Mutating a nanobody against a bS18 alanine acetyltransferase

The target was [ribosomal protein bS18]-alanine N-acetyltransferase from a Pseudomonadota bacterium: MREHDIPSVVAIERRCYDFPWSVAVFSDCLCVGYCCWTIFQSSDMAGYGIMTVAAQECHILNICVDLEFRRQGYAGTLLDRLLESAASNCAKTAYLEVRPSNRAALKLYIGAGFTQKSARPRYYPAQNGREDALVLRKQIGRQ

The starting binder was a nanobody (VHH): QVQLQESGGGLVQAGGSLRLSCAASGNPISPLNMGWYRQAPGKEREFVAAIDSRGGTSYADSVKGRFTISRDNAKNTVYLQMNSLKPEDTAVYYCASTLFDYWGQGTQVTVSS

In silico complex, binder last:
Amino acid sequence: MREHDIPSVVAIERRCYDFPWSVAVFSDCLCVGYCCWTIFQSSDMAGYGIMTVAAQECHILNICVDLEFRRQGYAGTLLDRLLESAASNCAKTAYLEVRPSNRAALKLYIGAGFTQKSARPRYYPAQNGREDALVLRKQIGRQ
Amino acid sequence: QVQLQESGGGLVQAGGSLRLSCAASGNPISPLNMGWYRQAPGKEREFVAAIDSRGGTSYADSVKGRFTISRDNAKNTVYLQMNSLKPEDTAVYYCASTLFDYWGQGTQVTVSS
């Protein structure tokens, strides 16, 4: 992801979320040197992923695939590329937070070898109250 | 790394107001989910309020309508505006980023009757 990609990234973000990240949030991620990846189908941006790597850990902050490109394996490809980048930067463990109600994301992460490390009670807002945040963890293998 | 420092605590009369600040240093908090927790003496640490990276907020039932969480990403800071304070709000207040398991040192809030 480059600075010039951000307008397209924000367009996808606005389609995917009721309360999207701003241009400034994506710019902050680039400025501090987070791992920011985009994925394309030809010249069309299909999605993006944002991750930090520090102290032998990586934290996946955002993975999003545009609505029209879903169910084509792009989210899995993004995740694999992020984990490869994390391993190349000496990360041993990957972490992320997810809503229990996000069944598609849970299926993706469990299928990629993530397991539940902890839950944060009533962290996320929900229509009928609060939803826990699940913290998922994966050991990043390196030969 | 993110380092968190709470401030704005103190002694206040019941019905009064305080504004807590959580200043972050190191990395930006803009892509992070942030929260406020509190712990009274002899009690477990309890959830107070949360604000996610997209601005969604949630509150414990005991503070809903009285407390407001907000964030200013340009100042790398999270706030807790506490109104209509009650003696049962007396606690040490902590700000946190739950994904990184980072906690501040805490700031004491004491509400006198």
């Amino acid at each position: 992801m480059r600075e010039h990609d951000i307008p397209s990234v924000v367009a996808i973000e606005r389609r995917c979320y009721d309360f999207p990240w701003s241009v400034a949030v994506f710019s902050d991620c680039l400025c501090v040197g987070y791992c920011c990846w985009t994925i394309f189908q030809s010249s069309d941006m299909a999605g993006y992923g944002i991750m930090t790597v520090a102290a032998q850990e990586c934290h996946i902050l955002n993975i999003c695939v545009d609505l029209e490109f879903r169910r084509q394996g792009y989210a899995g490809t993004l995740l694999d590329r992020l984990l490869e980048s994390a391993a190349s930067n000496c990360a041993k463990t990957a972490y992320l937070e997810v809503r229990p109600s996000n069944r598609a994301a849970l299926k993706l992460y469990i299928g990629a070898g993530f397991t539940q490390k902890s839950a944060r009670p009533r962290y996320y807002p929900a229509q009928n109250g609060r939803e826990d945040a699940l913290v998922l963890r994966k050991q990043i293998g390196r030969q | 790394q993110v380092q968190l420092q709470e401030s704005g605590g103190g002694l206040v009369q019941a019905g009064g107001s305080l504004r807590l600040s959580c200043a972050a240093s190191g990395n930006p908090i803009s892509p992070l989910n942030m929260g406020w927790y509190r712990q009274a003496p002899g009690k477990e640490r309890e959830f107070v309020a949360a604000i996610d990276s997209r601005g969604g907020t949630s509150y414990a039932d005991s503070v809903k309508g009285r407390f407001t969480i907000s964030r200013d990403n340009a100042k790398n800071t999270v706030y807790l505006q506490m109104n209509s304070l009650k003696p049962e709000d007396t606690a040490v207040y902590y700000c946190a980023s739950t994904l990184f398991d980072y906690w501040g040192q805490g700031t004491q809030v004491t509400v006198s009757s």

The site combined target helix residues (E13, V25, D28, C29, V32), strand residues (H59, L61, E97) and loops rich in aromatics (Y17, F19, W21, Y34, Y123). All three binder CDR loops reached it. Numbering runs sequentially along each chain, not by an antibody scheme. All structures and binding outcomes were computed rather than measured.

The first variant, T57E, changed a CDR2 threonine that only grazed target P125. Once it was introduced, the predicted interaction stayed about the same. The glutamate found no lasting partner, suggesting that this position contributed little, and the starting design remained the current lead.

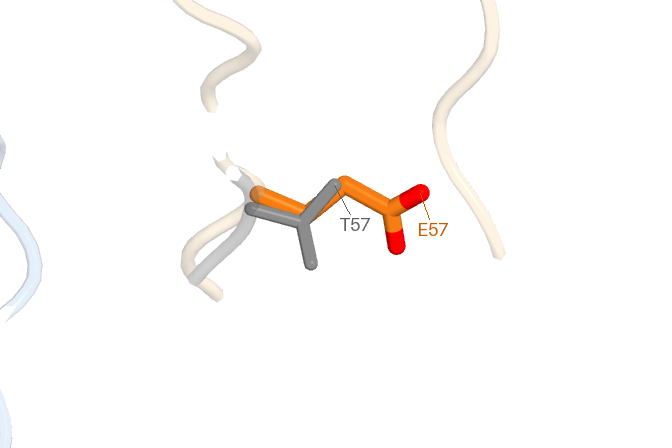
T57E, with the old side chain gray and the new one orange; target residues, blue in other close-ups, were too distant to draw. Here and below, any dashes link polar atoms that lie close in one sampled model; some don't hold up in repeat predictions, and the text doesn't count them.

T57I/L99F paired another change there with one in CDR3, where binder L99 lay against target H59, Y95, L96 and E97. Predicted binding strength seemed level with the current lead, and neither mutation was kept. The isoleucine made no stable contact, while the phenylalanine met target T52, H59 and L61. Binder T98 gained packing against target E97, but binder S58 lost its hydrogen bond to the target Y123 backbone, so gains and losses may have cancelled.

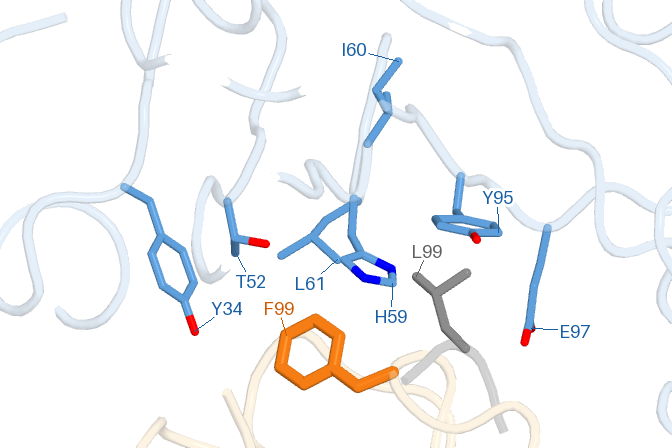
L99F among target T52, H59, L61, Y95 and E97.

L32W enlarged a CDR1 leucine that rested on target L61. Compared with the current lead, the variant was predicted to bind tighter, and it was carried forward. The tryptophan formed a hydrogen bond with target Y34. An indole offers a broad hydrophobic face plus an NH donor that leucine lacks, which probably suited this partly polar spot.

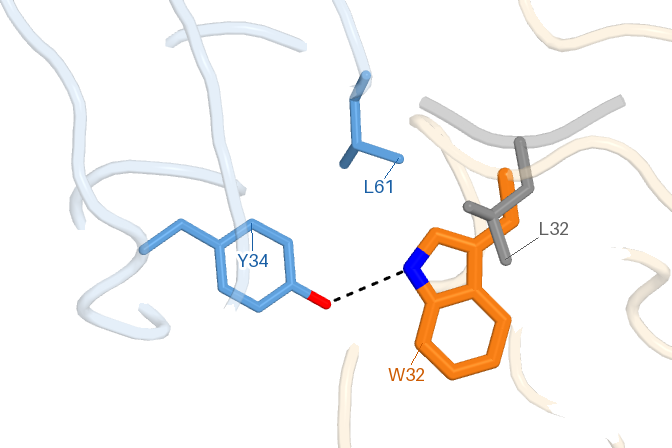
L32W beside target Y34 and L61.

N27I/P31L altered two CDR1 residues: the asparagine now touched target V32, and the proline nestled against target W21, C29 and L61. The variant was predicted to bind far worse and was dropped. It could not be placed reliably on the target, so its contacts were unknown. Losing proline's backbone constraint may have disturbed the loop, although neither mutation was tested alone.

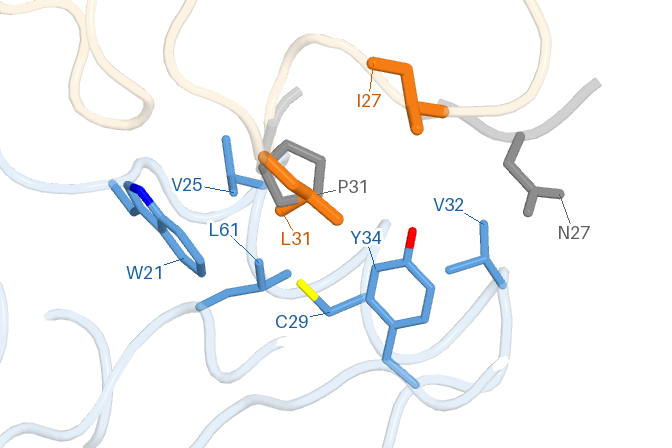
N27I and P31L with target W21, C29, V32 and L61.

S53N replaced a CDR2 serine that touched and hydrogen-bonded to target W21. The result was a weaker predicted binder than the current lead, so serine stayed. The asparagine kept both interactions and added a backbone hydrogen bond to the same tryptophan, so the contacts did not explain the decline.

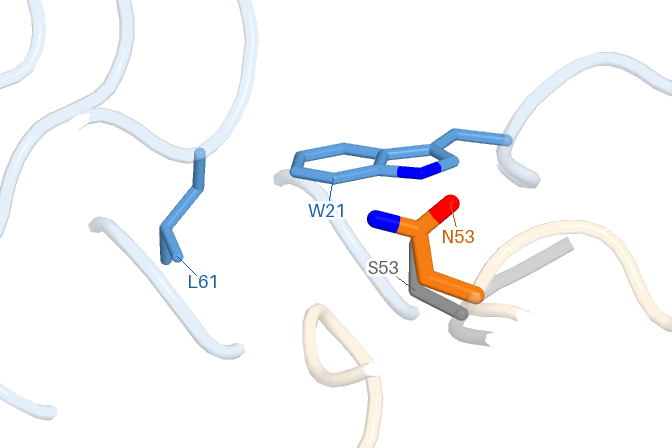
S53N near target W21 and L61.

S58T/L99P changed a CDR2 serine lying against target R130 and the CDR3 leucine touching target H59, Y95 and E97. When the pair was introduced, predicted binding improved, making this the current lead. The threonine packed against target Y123 and hydrogen-bonded to its backbone, while the proline met target H59 and L61. Nearby, binder T98 and F100 gained packing with target E97 and A54, respectively, and binder D101 formed a salt bridge with target R120. Proline may have shaped CDR3 favorably for its neighbors, but either mutation could have supplied the gain.

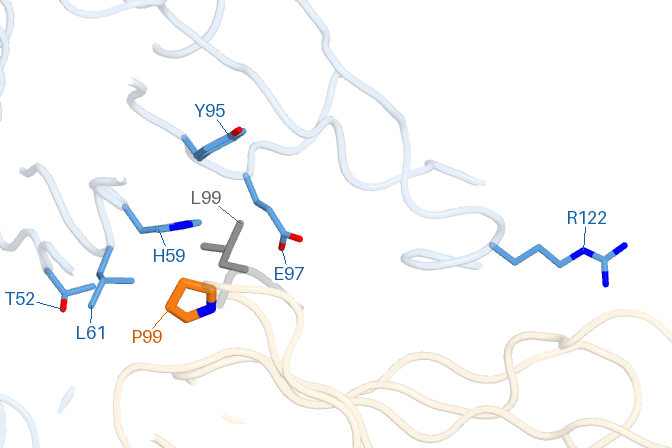
L99P among target H59, L61, Y95 and E97.

P31F put an aromatic ring in place of the CDR1 proline that sat against target W21, C29 and L61. Once it was introduced, the modelled interaction weakened sharply, and proline was retained. The phenylalanine reached target W21, D28, C29 and Y34 but not L61, and binder A50 and T98 lost packing elsewhere. Together with N27I/P31L, this suggested that the position needed a compact, rigid residue more than extra hydrophobic surface.

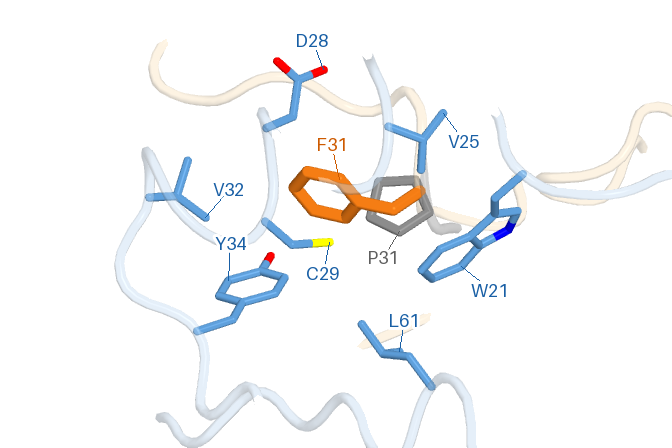
P31F with target W21, D28, C29, Y34 and L61.

N33K/G56R added positive charges at a CDR1 asparagine hydrogen-bonded to target E97 and a CDR2 glycine with no stable contact. Predicted binding strength was higher than for the current lead, and both mutations were adopted. The lysine formed a salt bridge with target E97, while the arginine lay against target F19 and R99, despite the latter's like charge. The binder shifted, bringing its N27 onto target V32 and its F47 onto target P125, and letting its R54 hydrogen-bond to target N62. Charge pairing plausibly helped, though its share could not be separated from the new packing.

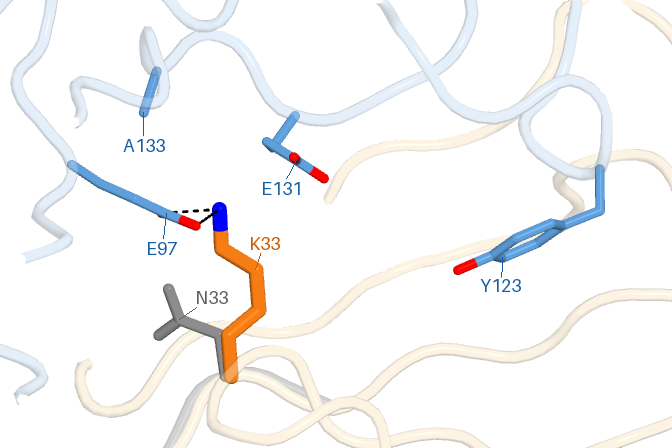
N33K with target E97, Y123, E131 and A133.

P99L/F100R changed adjacent CDR3 residues, the proline touching target H59 and the phenylalanine covering target T52, A54 and H59. Against the current lead, the variant was predicted to bind far more weakly and was discarded. The binder moved, with the leucine meeting target E97 and V135. The arginine hydrogen-bonded to target T52 and still touched H59, but no longer A54. A looser loop, the loss of aromatic packing, or both could have been responsible.

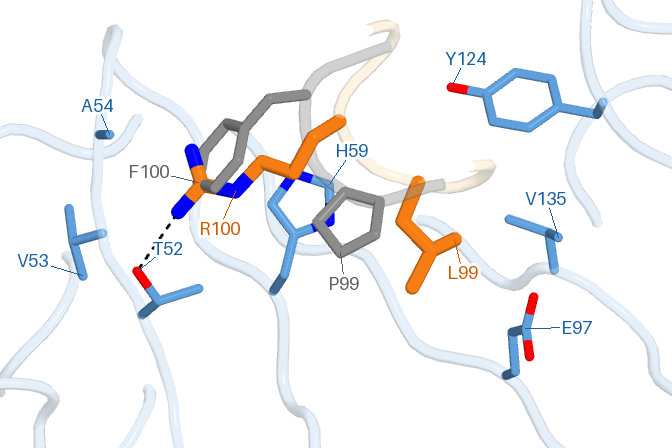
P99L and F100R with target T52, A54, H59, E97 and V135.

K33N/D101M reverted the lysine paired with target E97 and replaced a CDR3 aspartate that by now only brushed target Y123. The variant was predicted to bind worse and was not kept. In a shifted pose, the asparagine hydrogen-bonded to target E97 and the methionine lay against target Y123 and Y124. That added packing apparently failed to make up for the lost salt bridge.

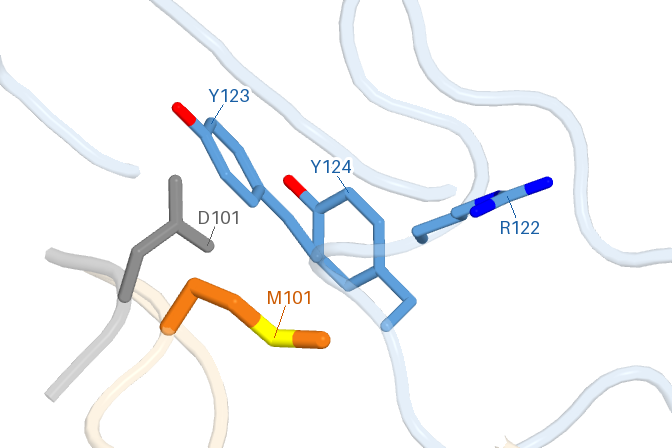
D101M near target R122, Y123 and Y124.

P28L replaced the other CDR1 proline, which contacted target D28 and V32. This gave a weaker predicted binder than the current lead, so the proline stayed. Leucine touched the same two residues, but neighboring binder N27 lost its contact with target V32. The proline therefore probably helped by holding the loop's shape.

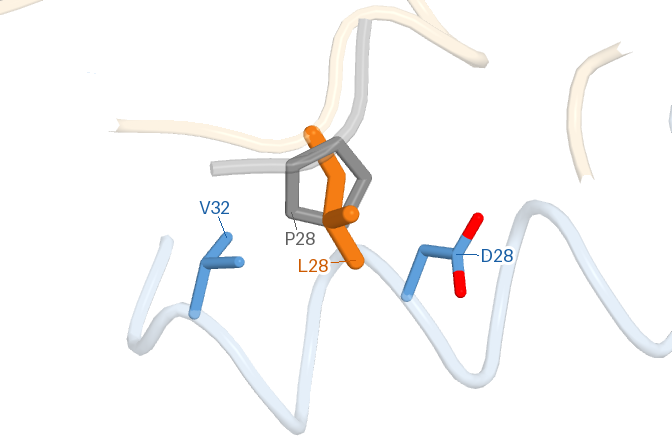
P28L beside target D28 and V32.

T58W/P99Y put large aromatics in place of the threonine, now only skimming target R130 and D132, and the proline on target H59. When they were introduced, predicted binding declined steeply, and the current lead stood. The tryptophan reached target P125, while the tyrosine touched target H59 and L61 and made a backbone hydrogen bond to the histidine. Binder R56, however, lost target F19. Added bulk or a less constrained CDR3 may have outweighed the new contacts.

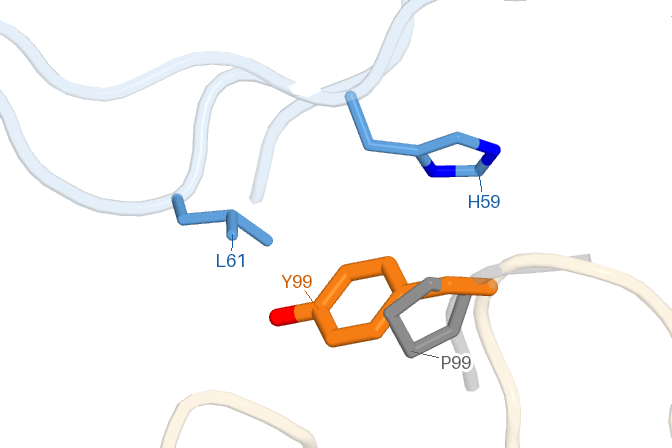
P99Y beside target H59 and L61.

S30M/D101S changed a CDR1 serine that touched target V25 and hydrogen-bonded to target D28, along with the aspartate at the edge of target Y123. Once both were in place, the computed interaction weakened greatly, and they were dropped. Methionine lay against both of the old serine's partners without the hydrogen bond, and binder S101 had no steady contact. Removing a hydroxyl donor beside a carboxylate was a likely cost, though it was not tested separately.

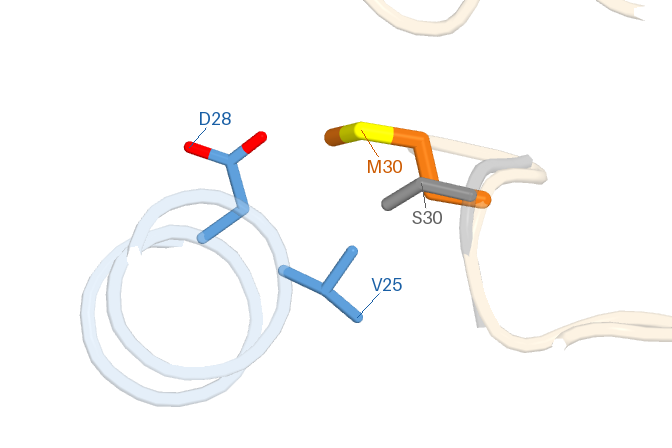
S30M beside target V25 and D28.

R56Y/D101E exchanged the arginine lying on target F19 and R99 and lengthened the aspartate near target Y123. Predicted binding strength seemed level with the current lead, which was retained. Tyrosine kept the contact with target F19 and removed the like-charge pairing, while glutamate formed a salt bridge with target K117. The contacts did not explain why these apparently favorable changes brought no gain.

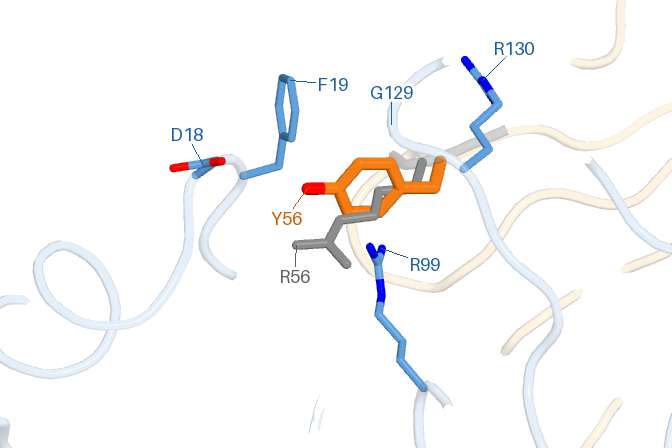
R56Y with target D18, F19, R99 and R130.

R54D/R56N removed two CDR2 arginines. Binder R54 had formed a salt bridge with target E13, packed against target Y17, F19 and W21, and hydrogen-bonded to target N62 and the F19 backbone; binder R56 had touched target F19 and R99. Relative to the current lead, the variant was predicted to bind much more weakly and was rejected. No dependable pose emerged. A short, negative aspartate would probably be repelled by target E13 and fail to span the aromatics, although the second mutation may also have mattered.

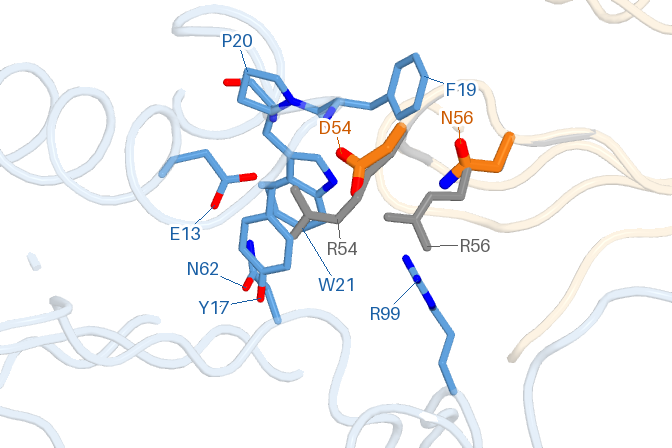
R54D and R56N, overlaid on the earlier design's pose, with target E13, Y17, F19, W21, N62 and R99.

S30D/P99N changed the serine bonded to target D28 and the proline resting on target H59. The variant was predicted to bind far worse and was set aside. Its placement was too uncertain to assign contacts. Plausibly, the aspartate repelled target D28, while the asparagine gave up proline's rigidity and nonpolar surface.

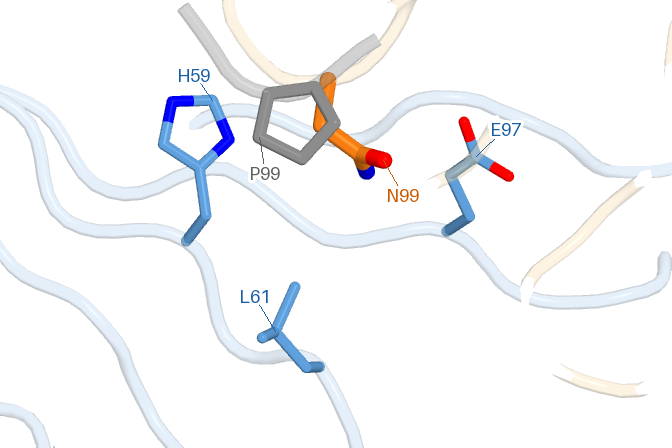
P99N, overlaid on the earlier design's pose, with target H59, L61 and E97.

The best design overall carried L32W/N33K/G56R/S58T/L99P, had a confidently modelled interface, and was predicted to bind far better than the start: QVQLQESGGGLVQAGGSLRLSCAASGNPISPWKMGWYRQAPGKEREFVAAIDSRGRTTYADSVKGRFTISRDNAKNTVYLQMNSLKPEDTAVYYCASTPFDYWGQGTQVTVSS

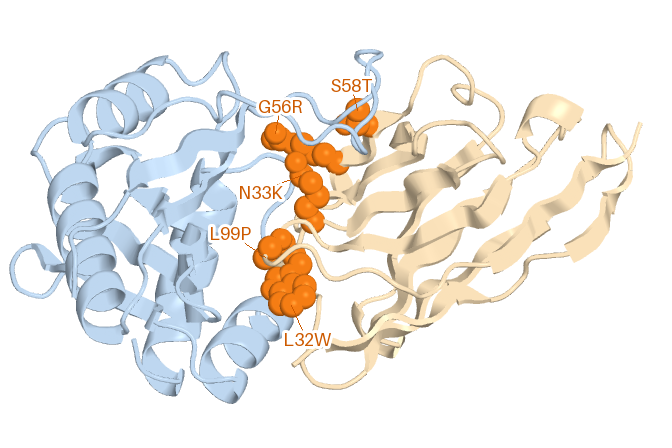
The final complex, with the target pale blue, the binder pale orange and the mutated side chains as orange spheres.

For this target, the predictions favored a CDR1 with prolines at 28 and 31, a small hydrogen-bond donor at 30 facing target D28, tryptophan at 32 for target Y34, and lysine at 33 opposite target E97. In CDR2 they favored serine at 53 beside target W21 and arginine at 54 spanning the aromatics to target E13, while binder positions 56 and 57 seemed more tolerant. In CDR3 they favored proline at 99, introduced alongside threonine at 58, and phenylalanine at 100 over target T52, A54 and H59. Of these preferences, only those at 28, 31, 32 and 53 rested on single mutations. The predictions argued against replacing the CDR1 prolines with larger hydrophobic residues, placing acids opposite target E13 or D28, and assuming that extra contacts meant tighter binding.